Interviewer: An arginine juts from a helix in the middle of this site on a DUF1273 domain-containing protein from Eubacteriales. What faces it?

Target: MLCFFIGHRNATTQLMPRLESAIKKHICDYNVTDFVVGQYGAFDRMAARAVINAKKIYPGISLSILLPYHPAERKVYAPEGYDSTFYPPGMENVPHRFAISRANKYMIMHCDYLMAYAWQPGSNSKHLVEFARRHNIITTQLAKEQELLNAKA

Starting minibinder: MIKEMFKKMRELINKIDSANLEELEKARKEFYKVADKLFDILLDKGVKNDKLAEKYNRMAQEVMDLRDEYKEKFHKKRREELIKEWKEKNQ

The two are predicted to dock like this:
């Protein structure tokens, strides 16, 4: 089972305990073994850290970094704790300004589970989660009720 | 230590414009190593200290902003240096 992450680049550190608990549940209850994360913003970095911490406890967990650009065009950096990189198929003719969005949409459509922190109206992350829900992707929203209520105001 | 790590990140950003391809690659590895470590320190402090959490969140966001600035400058400079190298080999 594969889990992908979408969340706000301004995610706060207080999210970390909820994120770690949700990752544990996906490993233990949903049989997730493969996690794919983007390279943008605080949520992606926190998700990567949480998976790296989980790998110390749960054997057979892998973490891949999503590449929106071809590795030959942009040299690959694999920081400590990542197992591999993933460049989606069909990206060769995508204009660079759309590459991140197309790569994210590919991962949403091909993951078993989506873990999201995307509650701010008009944000790209919110639009991607709405895309996921329209396509019946099983999604865990990490936003608290209060955050969601503030977004409706 | 936090202040010194931010200073190191800014120094590495400022050195991009004068770097060759070899220097760019070595500096990139150092930059992300420092950036990742600094973010992890701020993350841990923000989780453990509710009273100062907003301060640490702002600092963690600054690390992410510096990572974005580095990324944009690095790729622009690397492209320029690759073109320069190609021209030198094809003269």
């Amino acid at each position: 089972m594969l889990c992908f992450f979408i969340g706000h680049r301004n995610a706060t550190t207080q999210l970390m305990p909820r994120l770690e608990s949700a990752i544990k549940k996906h490993i233990c209850d949903y049989n997730v073994t493969d996690f794919v994360v983007g390279q943008y913003g605080a949520f992606d970095r926190m998700a990567a850290r949480a998976v790296i911490n989980a790998k110390k406890i749960y054997p057979g967990i892998s973490l891949s970094i999503l590449l929106p650009y071809h590795p030959a065009e942009r040299k690959v950096y694999a920081p400590e704790g990542y197992d591999s990189t993933f460049y989606p198929p069909g990206m060769e003719n995508v204009p660079h300004r759309f590459a991140i969005s197309r790569a994210n949409k590919y991962m949403i459509m091909h993951c078993d589970y989506l873990m999201a922190y995307a509650w701010q109206p008009g944000s790209n992350s919110k639009h991607l989660v709405e895309f996921a829900r329209r396509h019946n992707i099983i999604t865990t929203q990490l936003a608290k009720e209060q955050e969601l209520l503030n977004a409706k105001a | 230590m936090i202040k010194e790590m931010f200073k190191k990140m800014r120094e590495l950003i400022n050195k991009i414009d004068s770097a060759n391809l070899e220097e760019l690659e070595k500096a990139r590895k150092e930059f992300y190593k420092v950036a990742d470590k600094l973010f992890d320190i701020l993350l841990d402090k923000g989780v453990k200290n509710d009273k100062l959490a907003e301060k640490y969140n702002r600092m963690a966001q600054e690390v992410m902003d510096l990572r974005d600035e580095y990324k944009e400058k690095f790729h622009k400079k690397r492209r320029e240096e690759l073109i320069k190298e190609w021209k030198e080999k094809n003269q």

Designer: That is target Arg45, met by binder Asp36 and Phe39. The binder's second and third helices cover the site. All structures and binding outcomes here are computed, not measured.

Interviewer: What does the binder mutant p.Arg28Glu + p.Asn57Asp do?

Designer: It is predicted to bind better and becomes the running best. Glu28 keeps arginine's place against target Tyr77. Asp57, in helix three, retains the hydrogen bonds to target Thr13 but loses the one to Gln14. Added negative charge may suit this arginine-rich site.

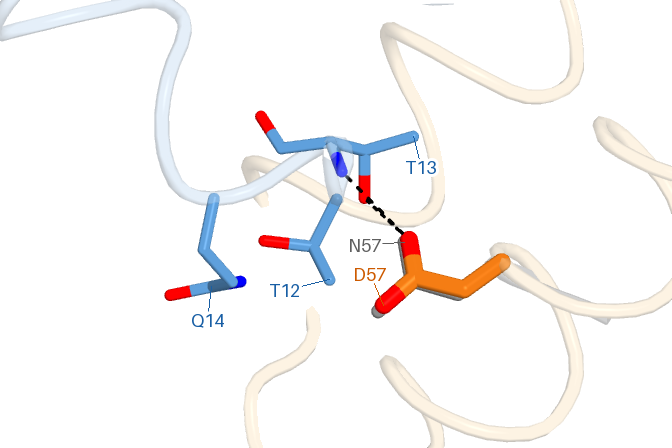
The edit p.Asn57Asp near Thr12, Thr13 and Gln14, with the old side chain gray, the new orange and target residues blue. In every panel, a dashed line is a polar contact in that particular model; the discussion ignores those that don't recur across predictions.

Interviewer: And p.Glu25Gln + p.Leu43Tyr + p.Arg67Lys?

Designer: Predicted binding is far worse, with no reliable placement. Glu25 pairs with target Lys75 in the running best, while Leu43 nestles against target Thr13, Met16 and Met46. Tyrosine may be too bulky there.

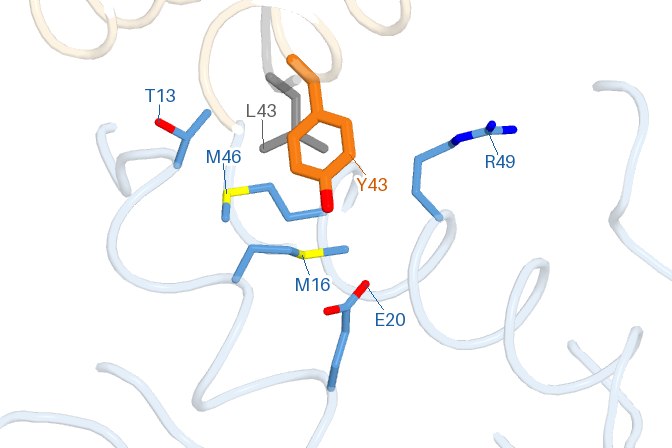
The edit p.Leu43Tyr amid target Thr13, Met16 and Met46.

Interviewer: What about p.Glu25Asp + p.Met64Glu?

Designer: This mutant is predicted to bind far worse, and its position is uncertain. It shortens the acid reaching target Lys75 and charges a side chain lying against target Gly41, Ala42 and Arg45. Neither edit can be singled out.

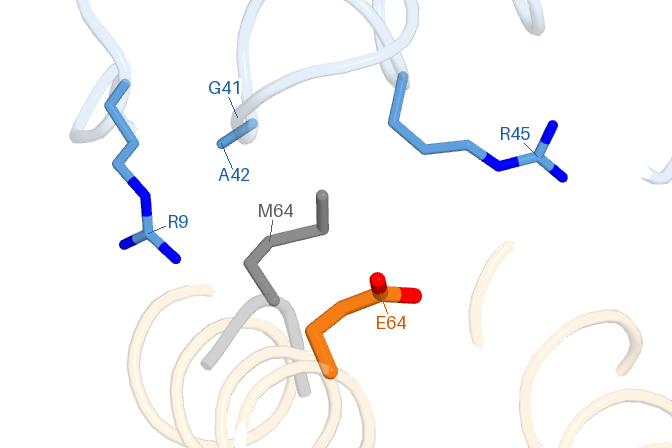
The edit p.Met64Glu, overlaid on the earlier pose, near target Gly41, Ala42 and Arg45.

Interviewer: How does p.Phe39Lys + p.Asp40Ser + p.Leu42Met fare?

Designer: Far worse, the prediction says, without a dependable complex. Helix two gives up Phe39's ring against target Ala42, Arg45 and Met46, and Asp40's salt bridges to Arg45 and Arg49. Lysine probably suits neither the greasy patch nor the arginines.

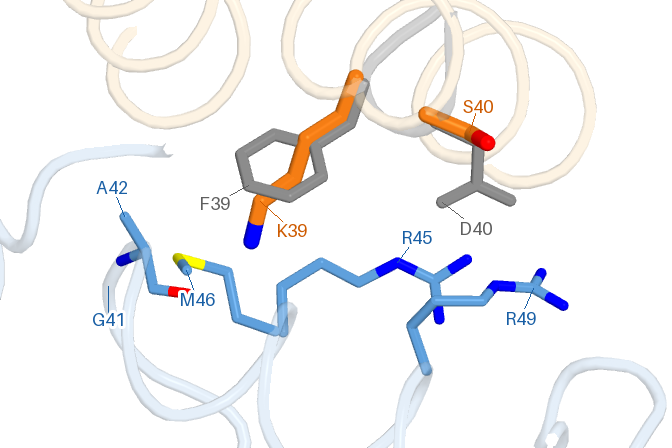
The edits p.Phe39Lys + p.Asp40Ser, overlaid on the earlier pose, near target Arg45, Met46 and Arg49.

Interviewer: Then p.Glu25Gln + p.Met64His?

Designer: It is expected to bind far worse. Neutral Gln25 cannot form the salt bridge to target Lys75. His64 keeps methionine's neighbors but loses a backbone hydrogen bond to target Arg9, and binder Asp36 parts from Arg45.

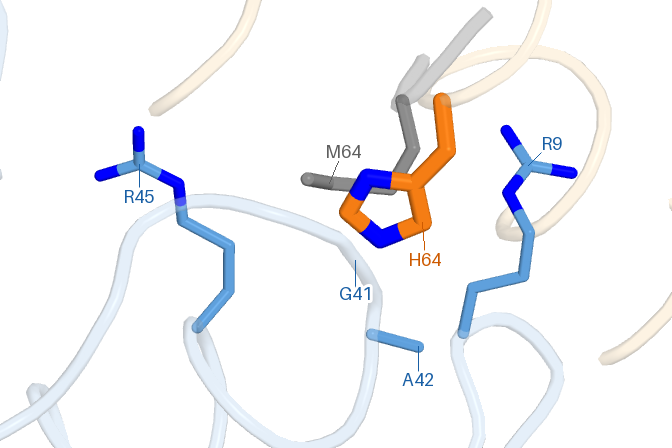
The edit p.Met64His beside target Arg9, Gly41 and Arg45.

Interviewer: And p.Asp36His + p.Leu52Asn + p.Met64Glu?

Designer: Predicted to bind better, this becomes the running best. His36 leaves target Arg45 for the Tyr77–Pro79 loop, hydrogen-bonding to its backbone. Glu64 takes over the Arg45 salt bridge and bonds to target Gly41's backbone, while Asn52 makes no lasting contact. Glu64's effect evidently depends on its companions.

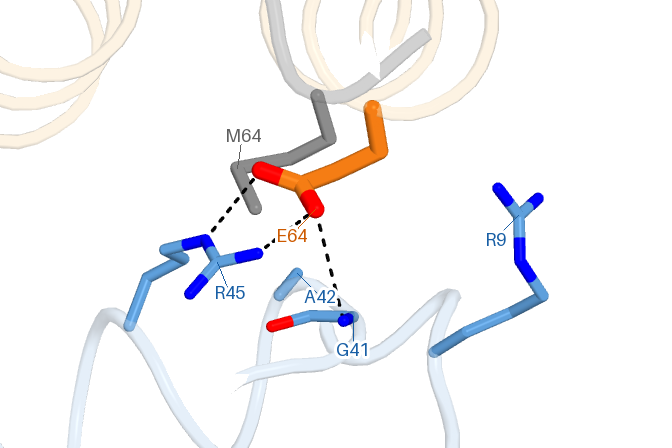
The edit p.Met64Glu beside target Gly41 and Arg45.

Interviewer: What follows from p.Asp40Trp + p.Leu42Thr + p.Gln61Thr?

Designer: The model predicts worse binding. Trp40 leans on target Arg45 and Arg49 but forfeits the Arg49 salt bridge, which binder Asp44 picks up. Thr61, shorter than glutamine, loses target Arg9 and Asn10.

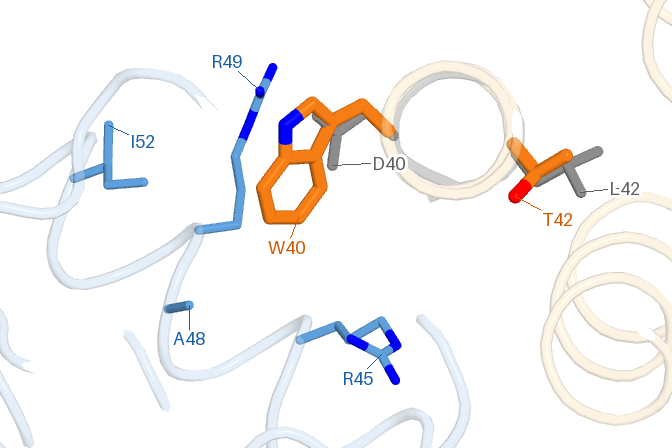
The edits p.Asp40Trp + p.Leu42Thr near target Arg45 and Arg49.

Interviewer: How about p.Asp57Asn + p.Glu64Met + p.His75Tyr?

Designer: This is predicted to bind worse. Asn57 still bonds to target Thr13, but Met64 loses the Arg45 salt bridge, and Tyr75 touches target Arg74 without histidine's hydrogen bond. Removing two acids plausibly weakens the charge match.

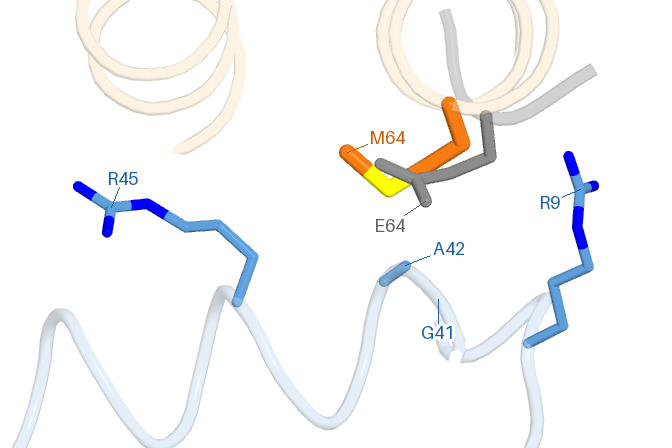
The edit p.Glu64Met near target Gly41, Ala42 and Arg45.

Interviewer: And p.His36Asp + p.Val47Arg + p.Lys71Gly?

Designer: Predicted binding is about the same, so the running best stays. Asp36 largely releases the target's Tyr77 loop and Gly71 loses target Tyr40, while Arg47 trades Thr13 for a salt bridge to target Glu20. Gains and losses may cancel.

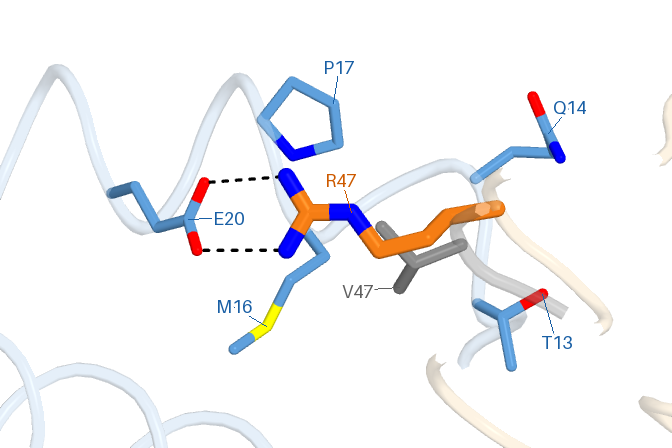
The edit p.Val47Arg near target Met16 and Glu20.

Interviewer: What of p.Glu25Asp + p.Leu82Lys?

Designer: It is predicted to bind much as before and is not kept. Asp25 loses the salt bridge to target Lys75, suggesting that pair is dispensable here. Residue 82 stays off the interface.

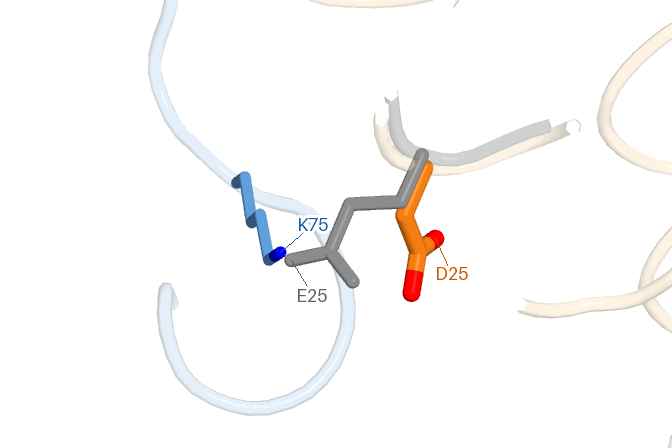
The edit p.Glu25Asp beside target Lys75.

Interviewer: Now p.Phe39Ile + p.Arg67Glu?

Designer: Binding is predicted to be far worse, with no trustworthy arrangement. Branched isoleucine may not replace the flat ring against target Ala42, Arg45 and Met46. Glu67 removes a like charge near Arg45, which sounds helpful, so I suspect residue 39, without proof.

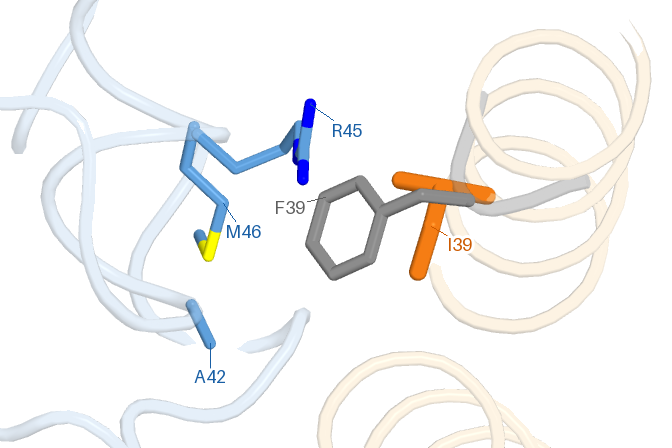
The edit p.Phe39Ile facing target Ala42, Arg45 and Met46.

Interviewer: And p.Tyr32Met + p.Arg78Asn?

Designer: Little changes in predicted binding, and neither is retained. Met32 loses the ring contact with target Tyr77, and Asn78 a marginal one with target Glu73. Binder Asp40 regains its Arg45 salt bridge, perhaps compensating.

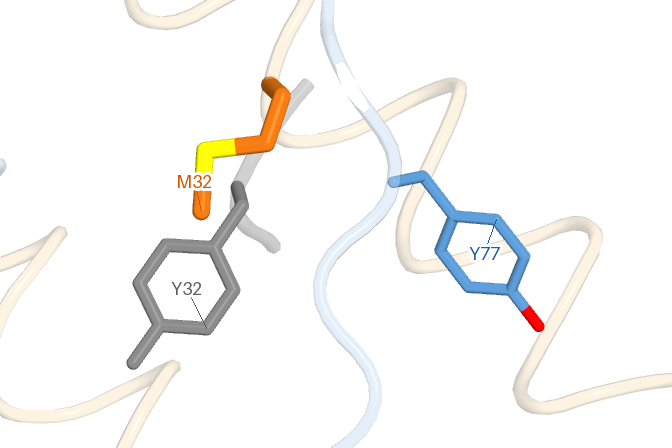
The edit p.Tyr32Met beside target Tyr77.

Interviewer: What does p.Asp65Val + p.Arg78Lys do?

Designer: It is expected to bind worse. Valine abandons Asp65's salt bridge to target Arg9. That is the likelier cause, since Lys78 merely brushes target Glu73, as arginine does.

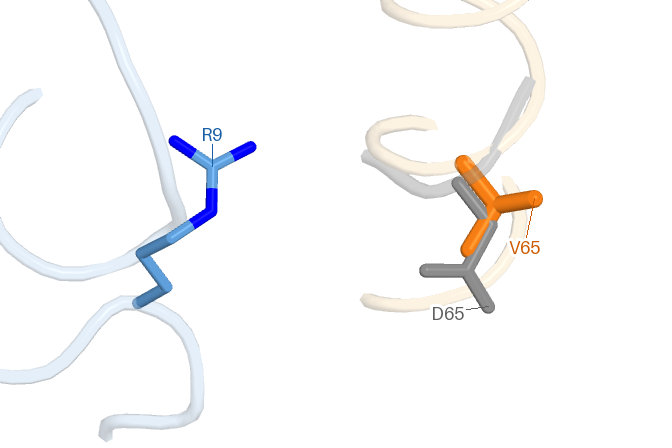
The edit p.Asp65Val beside target Arg9.

Interviewer: Then p.Glu28Asp + p.His75Leu?

Designer: Worse binding is the prediction. The shorter Asp28 leaves target Tyr77 to pair with Arg74, and Leu75 cannot make histidine's hydrogen bond to Arg74. Binder Tyr32 and His36 also loosen their hold on Tyr77.

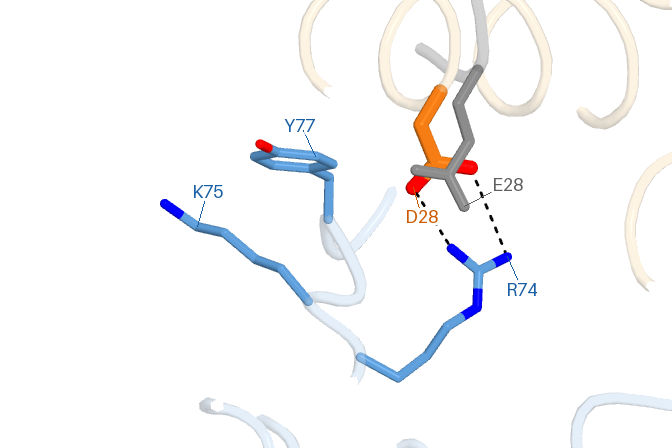
The edit p.Glu28Asp near target Arg74 and Tyr77.

Interviewer: How does p.Tyr32Phe + p.Gln61Leu compare?

Designer: It is predicted to bind about equally, leaving the running best unchanged. Phe32 preserves the ring contact with target Tyr77. Leu61 rests against target Arg9 and Asn10, perhaps offsetting glutamine's lost backbone hydrogen bond.

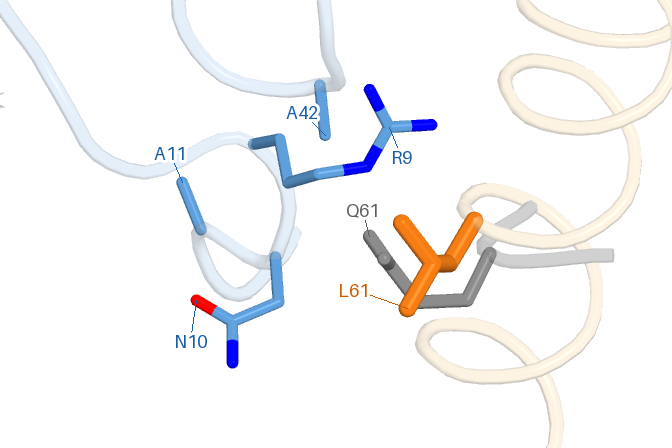
The edit p.Gln61Leu beside target Arg9 and Asn10.

Interviewer: And p.Gln61Trp + p.Arg67Thr?

Designer: This mutant is predicted to bind better and takes over as the running best. Trp61 covers target Asn10 and Ala11 and hydrogen-bonds to their backbone, where glutamine bonds to Arg9's. Thr67 removes a positive charge beside target Arg45, which His36 now bonds to. Either edit could be responsible.

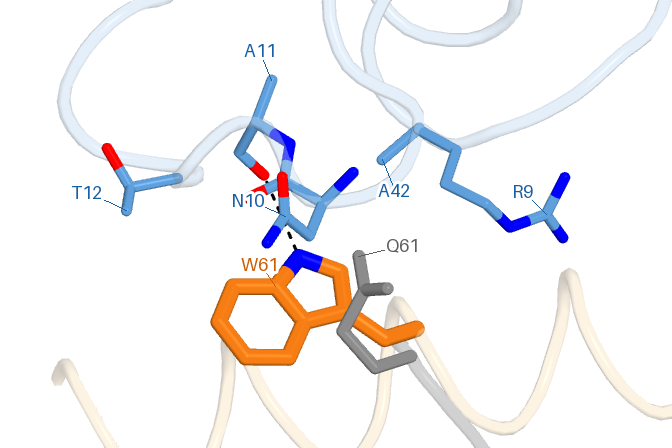
The edit p.Gln61Trp against target Asn10 and Ala11.

Interviewer: What about p.Gly46Gln + p.Asp57Ala?

Designer: It is predicted to bind far worse and finds no convincing placement. Alanine cannot make Asp57's side-chain hydrogen bonds to target Thr13, and glutamine may crowd the spot where Gly46 skims Thr13 and Gln14.

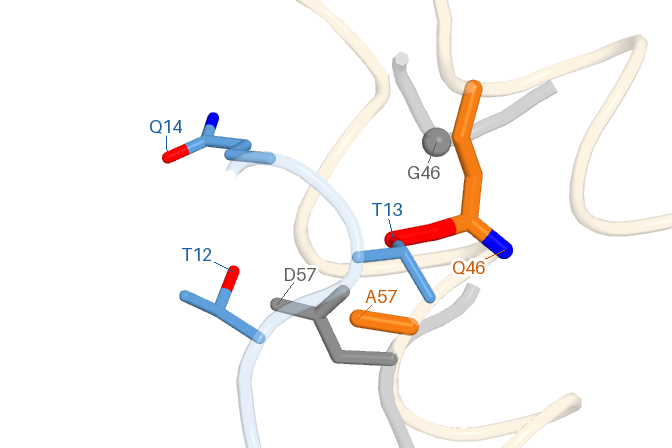
The edits p.Asp57Ala + p.Gly46Gln near target Thr12, Thr13 and Gln14.

Interviewer: Which design is best overall?

Designer: The one carrying p.Arg28Glu + p.Asp36His + p.Leu52Asn + p.Asn57Asp + p.Gln61Trp + p.Met64Glu + p.Arg67Thr. It is predicted to bind far better than the start, with a confidently modelled interface.

Final sequence: MIKEMFKKMRELINKIDSANLEELEKAEKEFYKVAHKLFDILLDKGVKNDKNAEKYDRMAWEVEDLTDEYKEKFHKKRREELIKEWKEKNQ

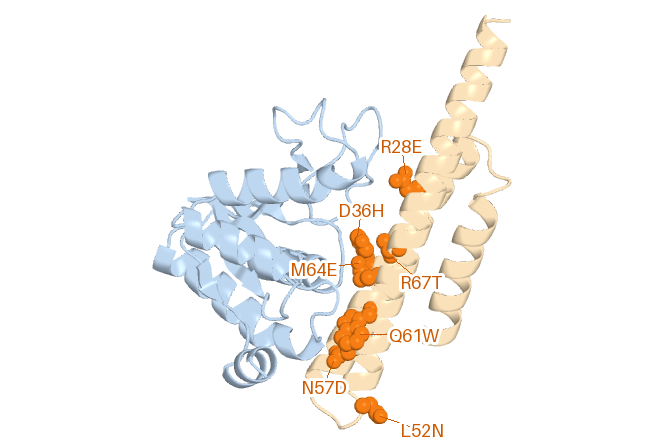
The final complex, target pale blue and binder pale orange, with changed side chains as orange spheres.

Interviewer: So what does this target want?

Designer: The predictions favor a hydrophobic center ringed by acids. Binder Phe39 and Leu43 cover the patch around target Met46. Asp40 pairs with target Arg49, Glu64 with Arg45, and Asp65 and Asp68 with Arg9. They also favor a small hydrogen-bond acceptor at binder position 57 for target Thr13, tryptophan at 61 for the Asn10 loop, glutamate at 28 for Tyr77, and histidines at 36 and 75 for Arg45 and Arg74. Binder positions 32, 47 and 78 look more tolerant.

Because the edits come in groups, the cautions are inferences: avoid replacing Phe39, enlarging Leu43 or Gly46, stripping the polar group from 57, or removing the acids that face the target's arginines.